# A helical minibinder on the surface of lipid A deacylase

The surface this binder covers, on lipid A deacylase from Pseudoxanthomonas, is a run of β-strands and adjoining loops, rich in aromatic and aliphatic side chains with a few charges among them. The binder has 64 residues and lays two helices across it.

Target sequence: MPAGHPLPTHASSLFLFSRAAPRWLLGALLAIACTPAVAAEPRTAWYVQGGVAEDAQSLTVGASRDWRWEKQYRYGHVSGQWQGEVGRWHSDSENSTQLGVTPALRWRPNGWSEGWFVEGGIGVNVIFPKYDTRKKEFSTTFNFGDHIALGKRFGNDDQHEWSLRFQHFSNARIKRPNPGENFLQFRYTHRL

Starting binder: DDDDDDVVDLFFDAFFEALAEDLGLNGDEKPFLKFILKKSKKNFKTPLKFLKKFLKKFGFKKFF

The predicted pose of the binder on its target:
Amino acid sequence: MPAGHPLPTHASSLFLFSRAAPRWLLGALLAIACTPAVAAEPRTAWYVQGGVAEDAQSLTVGASRDWRWEKQYRYGHVSGQWQGEVGRWHSDSENSTQLGVTPALRWRPNGWSEGWFVEGGIGVNVIFPKYDTRKKEFSTTFNFGDHIALGKRFGNDDQHEWSLRFQHFSNARIKRPNPGENFLQFRYTHRL
Amino acid sequence: DDDDDDVVDLFFDAFFEALAEDLGLNGDEKPFLKFILKKSKKNFKTPLKFLKKFLKKFGFKKFF
């Protein structure tokens, strides 16, 4: 059986167990060894998210795409993704639209139950018109959005996620005033 | 500051490495990314403290 055609280089590594094994068994072992490679393709997802701040609420929809980059560290596995979103912020004074792009890292600590992750990200956002409430007014439409989240991936083929998120928006003192805003958010993500 | 500074430094180092690699940045482009990330660094402490409090409250203290 020419088991090398679909997996020429990887198949060579498996021959280290070479004995007089049936050719169909070698083919099955190659297919099993390649299953994780299919799962390594970057996945896309969509998400919906609601959030609250002191004098505002938000509703956000977005999409994400996993990076090909991942790395095993001593304390856990780390991966990353791009997130792109559109949000509507409802304040007590003026409503605003938020557009954001956020690169994020996910950390799955060694020893945690399957599916749990911590995520952190540093995003760039345009919020227009400038965010305004009774108590504060942003001086810029551009703002960073820094977040940390705790979440869990579940379901068949890890197709669902929820996360509890805390996100801080500020312009990093590019212009004053810079009062910032903090949102506590809940996100549901569906992975395709 | 305290142990939070060490955790923030670790996160930013990993974040910089991963993002620079994913974007394919070269040596001339990397200092600009580091500058941008540095401006976010102190702001990141607020969500970090929230996460730590949440994890302790819900019994995840072995991860601290």

Every structure and effect here is computed, and none has been confirmed by experiment. Each mutant is built on and compared with the template, meaning the best design so far. Substitutions always refer to the binder.

## A14I

A14, on helix 1, only grazes the target's L105. With isoleucine in its place, contact with the target is predicted to strengthen. I14 packs against the target's W69 and L105, so the larger hydrophobic side chain probably fills space that alanine leaves empty. Although helix 2 gives up some packing, this mutant becomes the template.

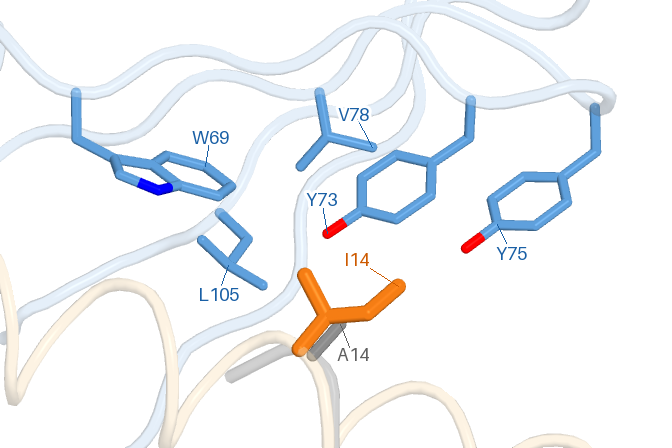
A14I beside the target's W69, Y73, V78 and L105, with the old side chain in gray, the new one in orange and target residues in blue. The close-ups each come from a single predicted structure, whose polar contacts are dashed; only those that persist from model to model count as bonds in the text.

## E21Q

E21, on helix 1, lies against the target's W69 and hydrogen-bonds to it. The prediction for glutamine is little or no change in affinity. Q21 hardly reaches W69, while helix 2 recovers some packing. Either the glutamate's contact is worth little or the changes cancel, and the template stays.

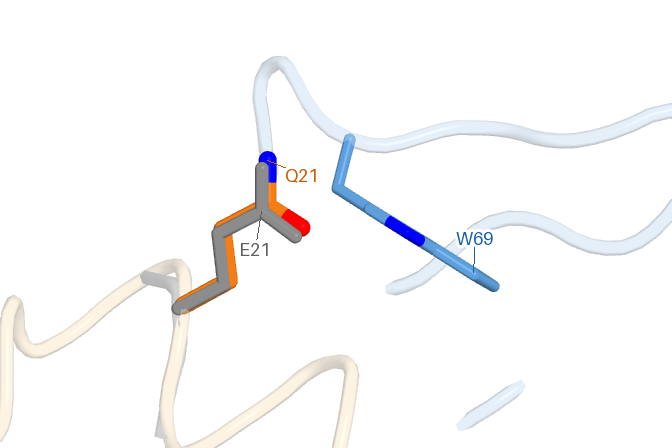
E21Q near the target's W69, with the old binder overlaid on the new pose.

## A18E

A18 sits on helix 1 against the target's W67 and W69. With glutamate here, predicted binding falls steeply. The mutant cannot be placed on the target with confidence, so there are no new contacts to read. A longer, charged side chain is probably hard to fit against the tryptophans, and alanine is retained.

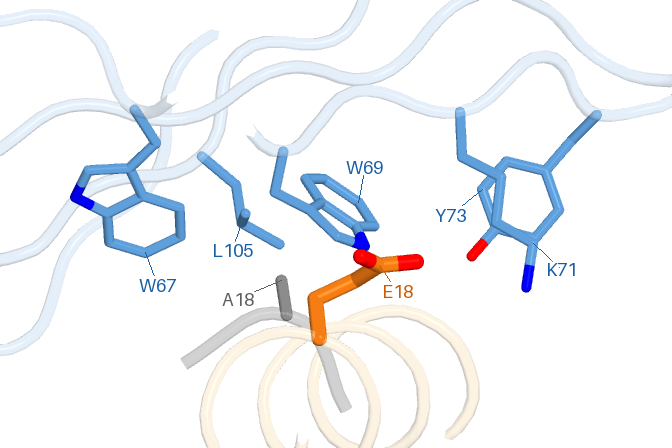
A18E overlaid on the earlier design's pose, among the target's W67, W69, K71, Y73 and L105.

## I14N

I14 rests on the target's W69 and L105. Should it become asparagine, recognition is expected to deteriorate sharply. No reliable pose emerges. Asparagine is not far from isoleucine in size, which suggests that the site needs hydrophobic character as well as volume: a buried amide sheds water and may find no partner to compensate. I14 stays.

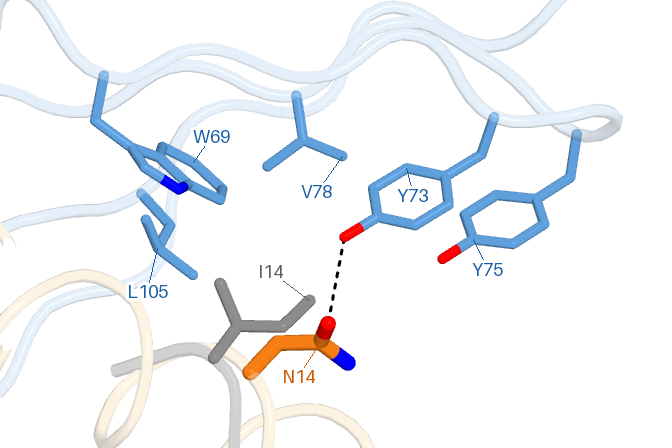
I14N with the target's W69, Y73, V78 and L105.

## N43Y/P47F/F50K

All three positions are on helix 2. N43 touches the target's H168 and hydrogen-bonds to S170, P47 lies on its D146, H147, I148 and F166, and F50 also meets that F166. Predicted affinity declines relative to the template, and the mutant is dropped.

Y43 hydrogen-bonds to the target's R173 and A172 backbone, and F47 extends its reach to Q167 and H168. K50, however, leaves F166 and just brushes H168, while the binder's F11 and F44 lose contacts. Giving up aromatic packing at 50 could be the cost, but the three effects cannot be separated.

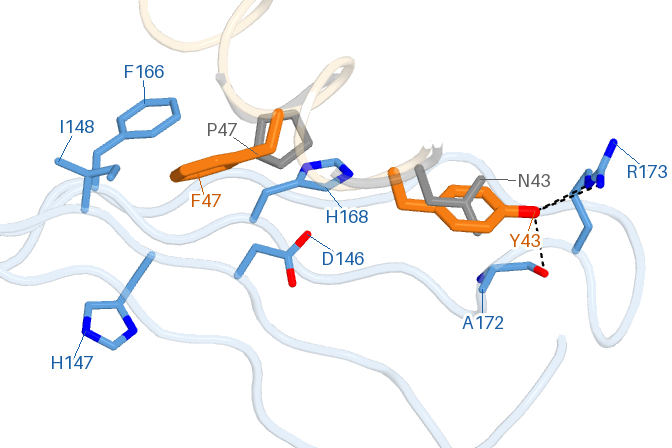
P47F and N43Y near the target's D146, I148, F166, H168, A172 and R173, with the old binder overlaid on the new pose.

## F50Y/F54Y

On helix 2, F50 contacts the target's F166 and F54 its L164. When both become tyrosine, the interaction is predicted to weaken. Y50 still meets F166, but Y54 finds no stable partner. The added hydroxyls may be poorly suited to this nonpolar stretch, though neither is tested alone. Both phenylalanines remain.

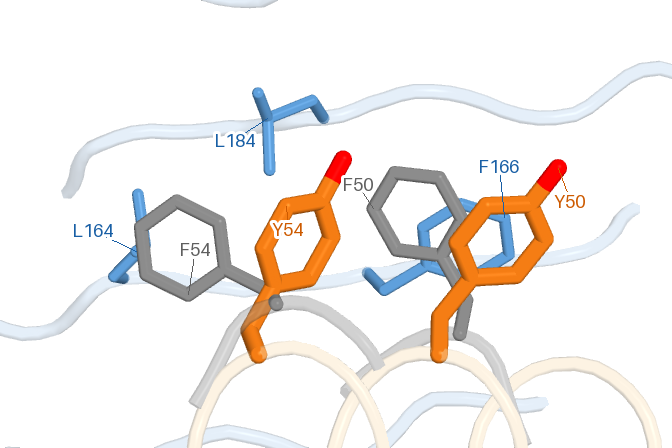
F50Y and F54Y facing the target's L164, F166 and L184.

## L37G/L51I

Also on helix 2, L37 skims the target's I122 and L51 packs against its I148. This pair comes out as a likely loss of affinity in the model. G37 has no lasting contact, I51 keeps I148 and adds F166, and the binder's P47 slips off the target's D146. The contacts give no clear explanation, although glycine and β-branched isoleucine both favor a helix less than leucine does. The template is unchanged.

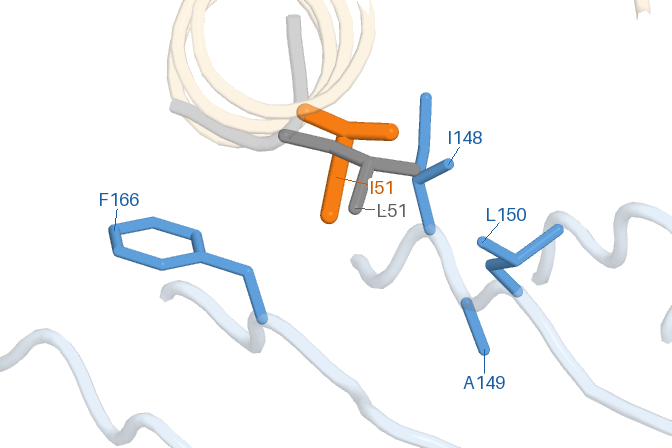
L51I beside the target's I148, A149, L150 and F166.

## F11Y/L19E/D22N

Along helix 1, F11 covers the target's L105, G120 and I122, and L19 nestles against its W67, W82 and P103. D22 touches the same W67 and hydrogen-bonds to W82. With all three replaced, computed binding drops heavily, and no trustworthy pose remains. A charge in the hydrophobic site of L19 is the natural suspect, but the other substitutions may contribute. None is kept.

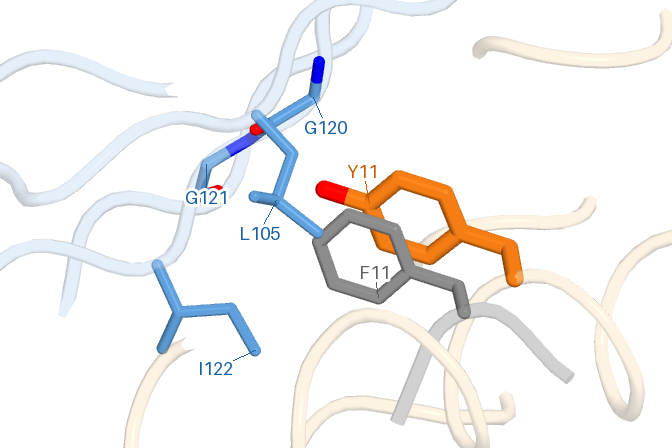
F11Y against the target's L105, G120, G121 and I122.

## D22E/N43D

D22, on helix 1, contacts the target's W67 and hydrogen-bonds to W82, while N43, on helix 2, contacts its H168 and hydrogen-bonds to S170. With both substitutions made, recognition is expected to improve.

E22 trades the hydrogen bond for packing on both tryptophans. D43 keeps the asparagine's contacts and adds a salt bridge to the target's R173, although it also sits near the like-charged D146. Extra reach at 22 and the new charge pair could each help, and together they go into the template.

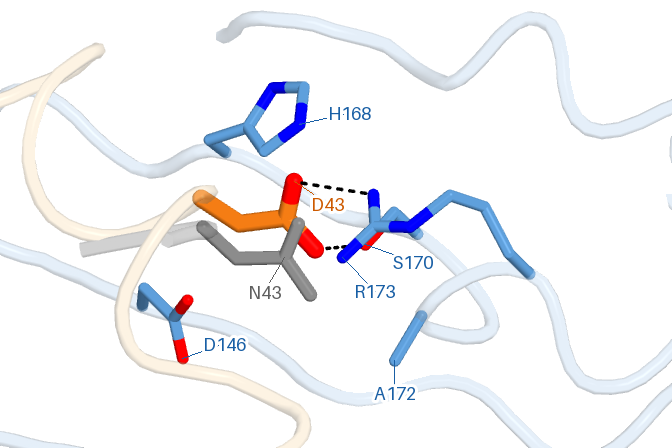
N43D among the target's D146, H168, S170, A172 and R173.

## A18E/E21I/L48M

In this template, A18 and E21 both lie on the target's W69, and L48, on helix 2, lies on its I148. Predicted affinity for the triple mutant is far below the template's, and it is discarded.

E18 forms a salt bridge with the target's K71 and a hydrogen bond with Y73, but I21 and M48 make only glancing contact, and the binder's F11, T46 and P47 each lose packing. Since A18E also fares badly alone, it plausibly disturbs how the binder sits. An attractive salt bridge does not guarantee a better interface.

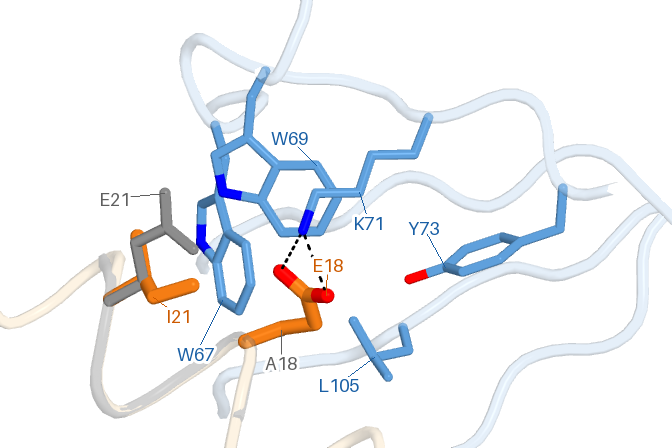
A18E and E21I near the target's W67, W69, K71 and Y73, with the old binder overlaid on the new pose.

## F15M/P31R/P47L

F15, on helix 1, packs against the target's P103, L105 and I122. On helix 2, P31 has no persistent contact, and P47 covers the target's D146, H147, I148 and F166. With the three substitutions, the interaction is predicted to strengthen, and this becomes the template.

M15 adds the target's A104, L47 spreads onto its Q167 and H168, and R31 stays clear of it. The binder's E22 now hydrogen-bonds to the backbone of the target's R68 and W69, while D43 loses its salt bridge. Broader packing may explain the gain, as may removing prolines from a helix, but no one substitution can claim it.

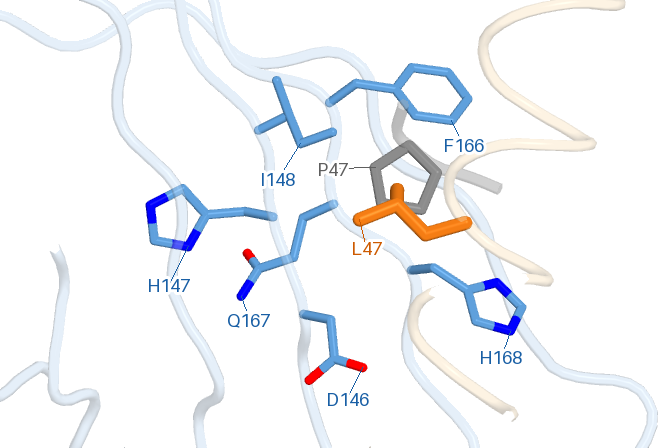
P47L against the target's D146, H147, I148, F166, Q167 and H168.

## L47N

L47 spans the target's strands from D146, H147 and I148 to F166, Q167 and H168. The prediction for asparagine is a loss of affinity. N47 retains only H168, and the binder's neighboring T46 and F50 lose contacts too. A short polar side chain seems unable to cover this patch, so leucine stays.

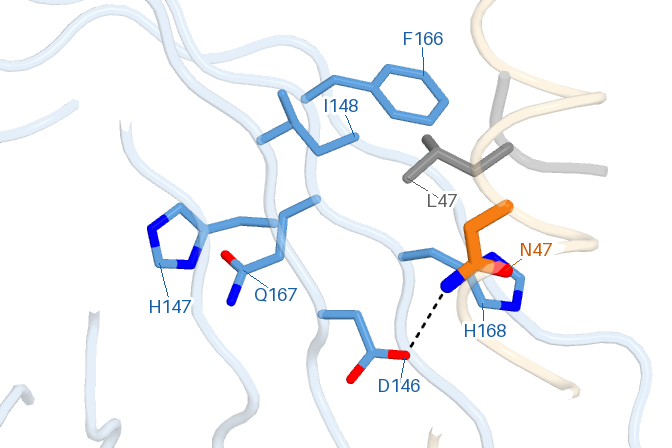
L47N with the target's D146, H147, I148, F166, Q167 and H168.

## L47Q

Here the same leucine, bridging the same strands, gives way to the longer amide. Predicted binding goes down. Q47 hydrogen-bonds to the backbone of the target's D146 and F166 and keeps some packing, but loses H147, I148 and Q167. The hydrogen bonds apparently do not repay the lost hydrophobic coverage, and L47 is kept.

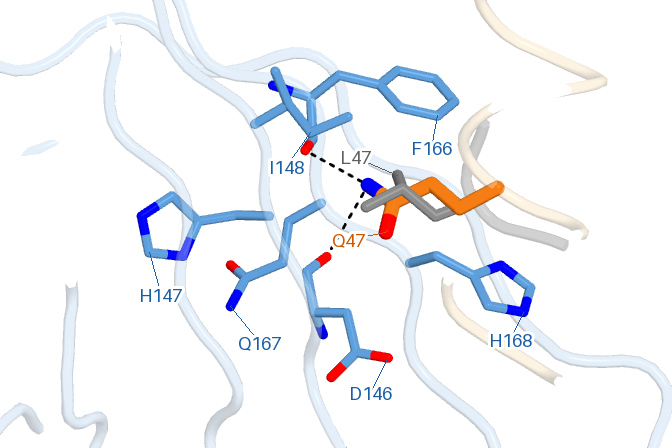
L47Q with the target's D146, H147, I148, F166, Q167 and H168.

## E22D/L23Y/F54W

E22 lies on the target's W67 and bonds to the backbone of its R68 and W69. Next to it, L23 touches the target's W82, and on helix 2, F54 rests on the target's F166 and L184. Should all three change, recognition is expected to deteriorate.

D22 packs on W69 but lacks the backbone hydrogen bonds, Y23 swaps packing for a hydrogen bond to W82, and W54 keeps the phenylalanine's partners. This points tentatively to helix 1, where aspartate may be too short. The template stands.

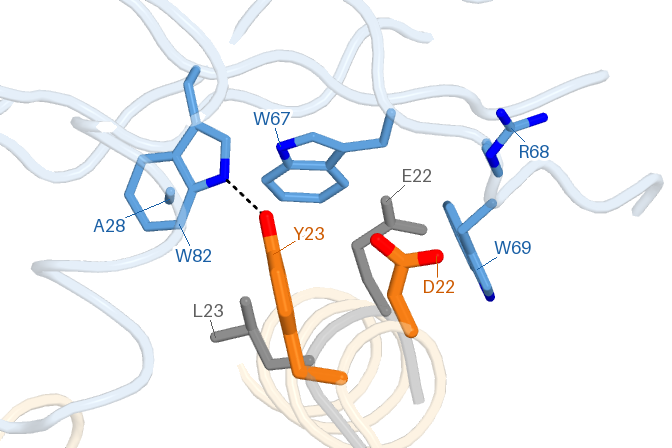
E22D and L23Y near the target's W67, R68, W69 and W82, with the old binder overlaid on the new pose.

## I14L/K39M

I14 now touches the target's W69, Y73 and L105, and K39, on helix 2, leans on its F144. Predicted affinity for this pair is about level with the template's. L14 holds only Y73, whereas M39 adds the target's I174 and the binder's E21 pairs with the target's K71. Leucine may be adequate at 14, or a loss there may be offset elsewhere. Neither substitution is carried forward.

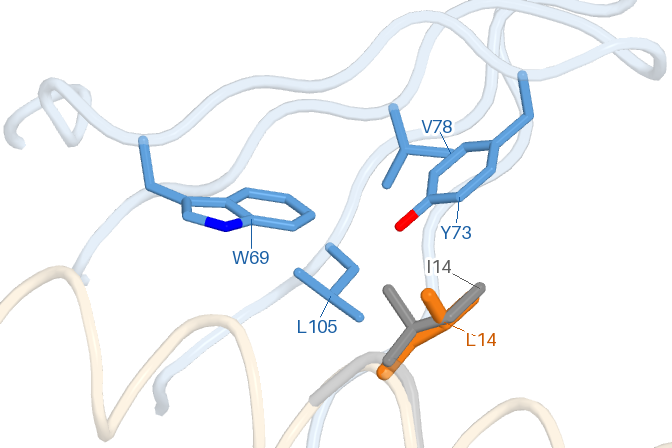
I14L beside the target's W69, Y73, V78 and L105.

## L23N/F54W

L23 contacts the target's W82, and F54 its F166 and L184. When both are replaced, the predicted interaction remains essentially as it was. N23 scarcely reaches W82, and W54 keeps only L184. Both positions seem to have some latitude, which also makes F54W a less likely cause of the decline with E22D/L23Y/F54W. The template stays.

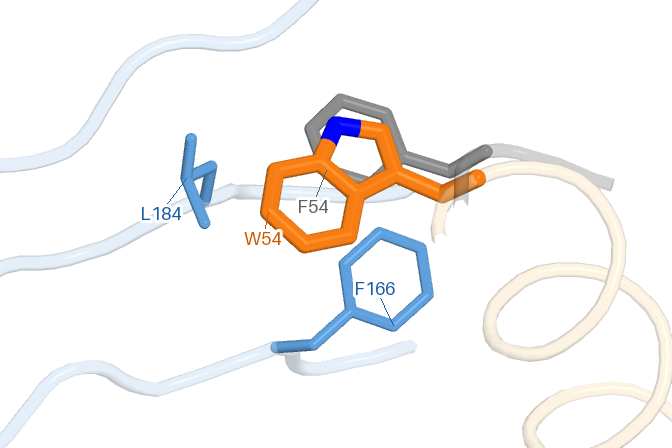
F54W next to the target's F166 and L184.

## E22F

E22 combines packing on the target's W67 with hydrogen bonds to the R68 and W69 backbone. With phenylalanine, modelled binding falls a long way. F22 packs on W67 and W82 but cannot make those bonds, and the binder's A18 and L23 lose their contacts with the same tryptophans. The ring probably displaces its neighbors while removing a polar anchor, so E22 remains.

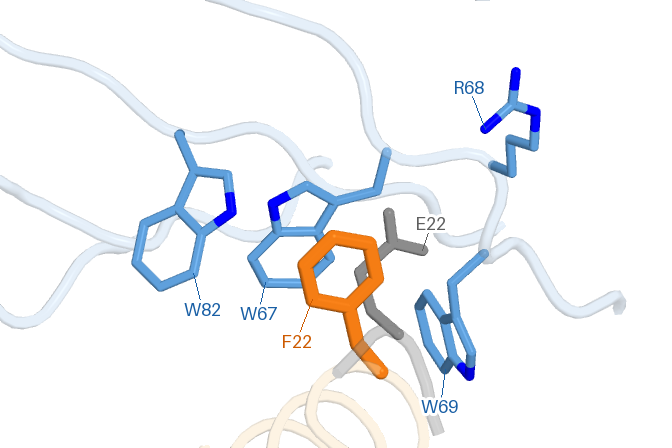
E22F among the target's W67, R68, W69 and W82.

## The final design

The best design is the template reached with F15M/P31R/P47L. It carries A14I/F15M/D22E/P31R/N43D/P47L relative to the start, is predicted to bind far better, and has a confidently modelled interface.

Final binder: DDDDDDVVDLFFDIMFEALAEELGLNGDEKRFLKFILKKSKKDFKTLLKFLKKFLKKFGFKKFF

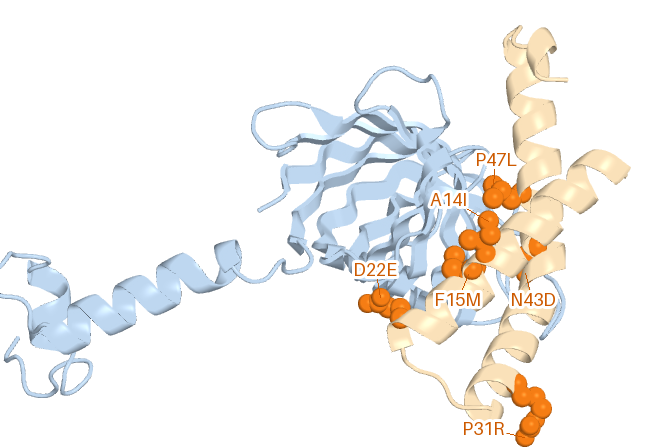
The whole final complex, with the target in pale blue, the binder in pale orange and side chains that differ from the start as orange spheres.

## What this target wants

The predictions favor hydrophobic packing along both helices, with polar contacts near the loops. On helix 1, binder positions 11, 12, 15 and 19 cover the target's W82, P103, L105 and I122, though none is tested alone. Position 14 favors a sizeable aliphatic side chain such as isoleucine, and 18 does best as alanine against the target's W67 and W69. At 22, glutamate is preferred, probably because it both packs and reaches the loop backbone. Positions 21 and 23 appear more forgiving.

On helix 2, the predictions favor leucine at 47, spanning the target's D146 to I148 and F166 to H168, supported by nonpolar residues at 44, 48, 50, 51 and 54. Aspartate at 43 suits the loop around the target's S170 and A172, although its benefit is never isolated and its salt bridge does not persist.

The clearest things to avoid are asparagine at 14, glutamate at 18, phenylalanine at 22 and either amide at 47. Charge at 19 or 50, glycine at 37 and paired tyrosines at 50 and 54 are suspect on weaker evidence. In these models, a new hydrogen bond or salt bridge seldom makes up for lost packing.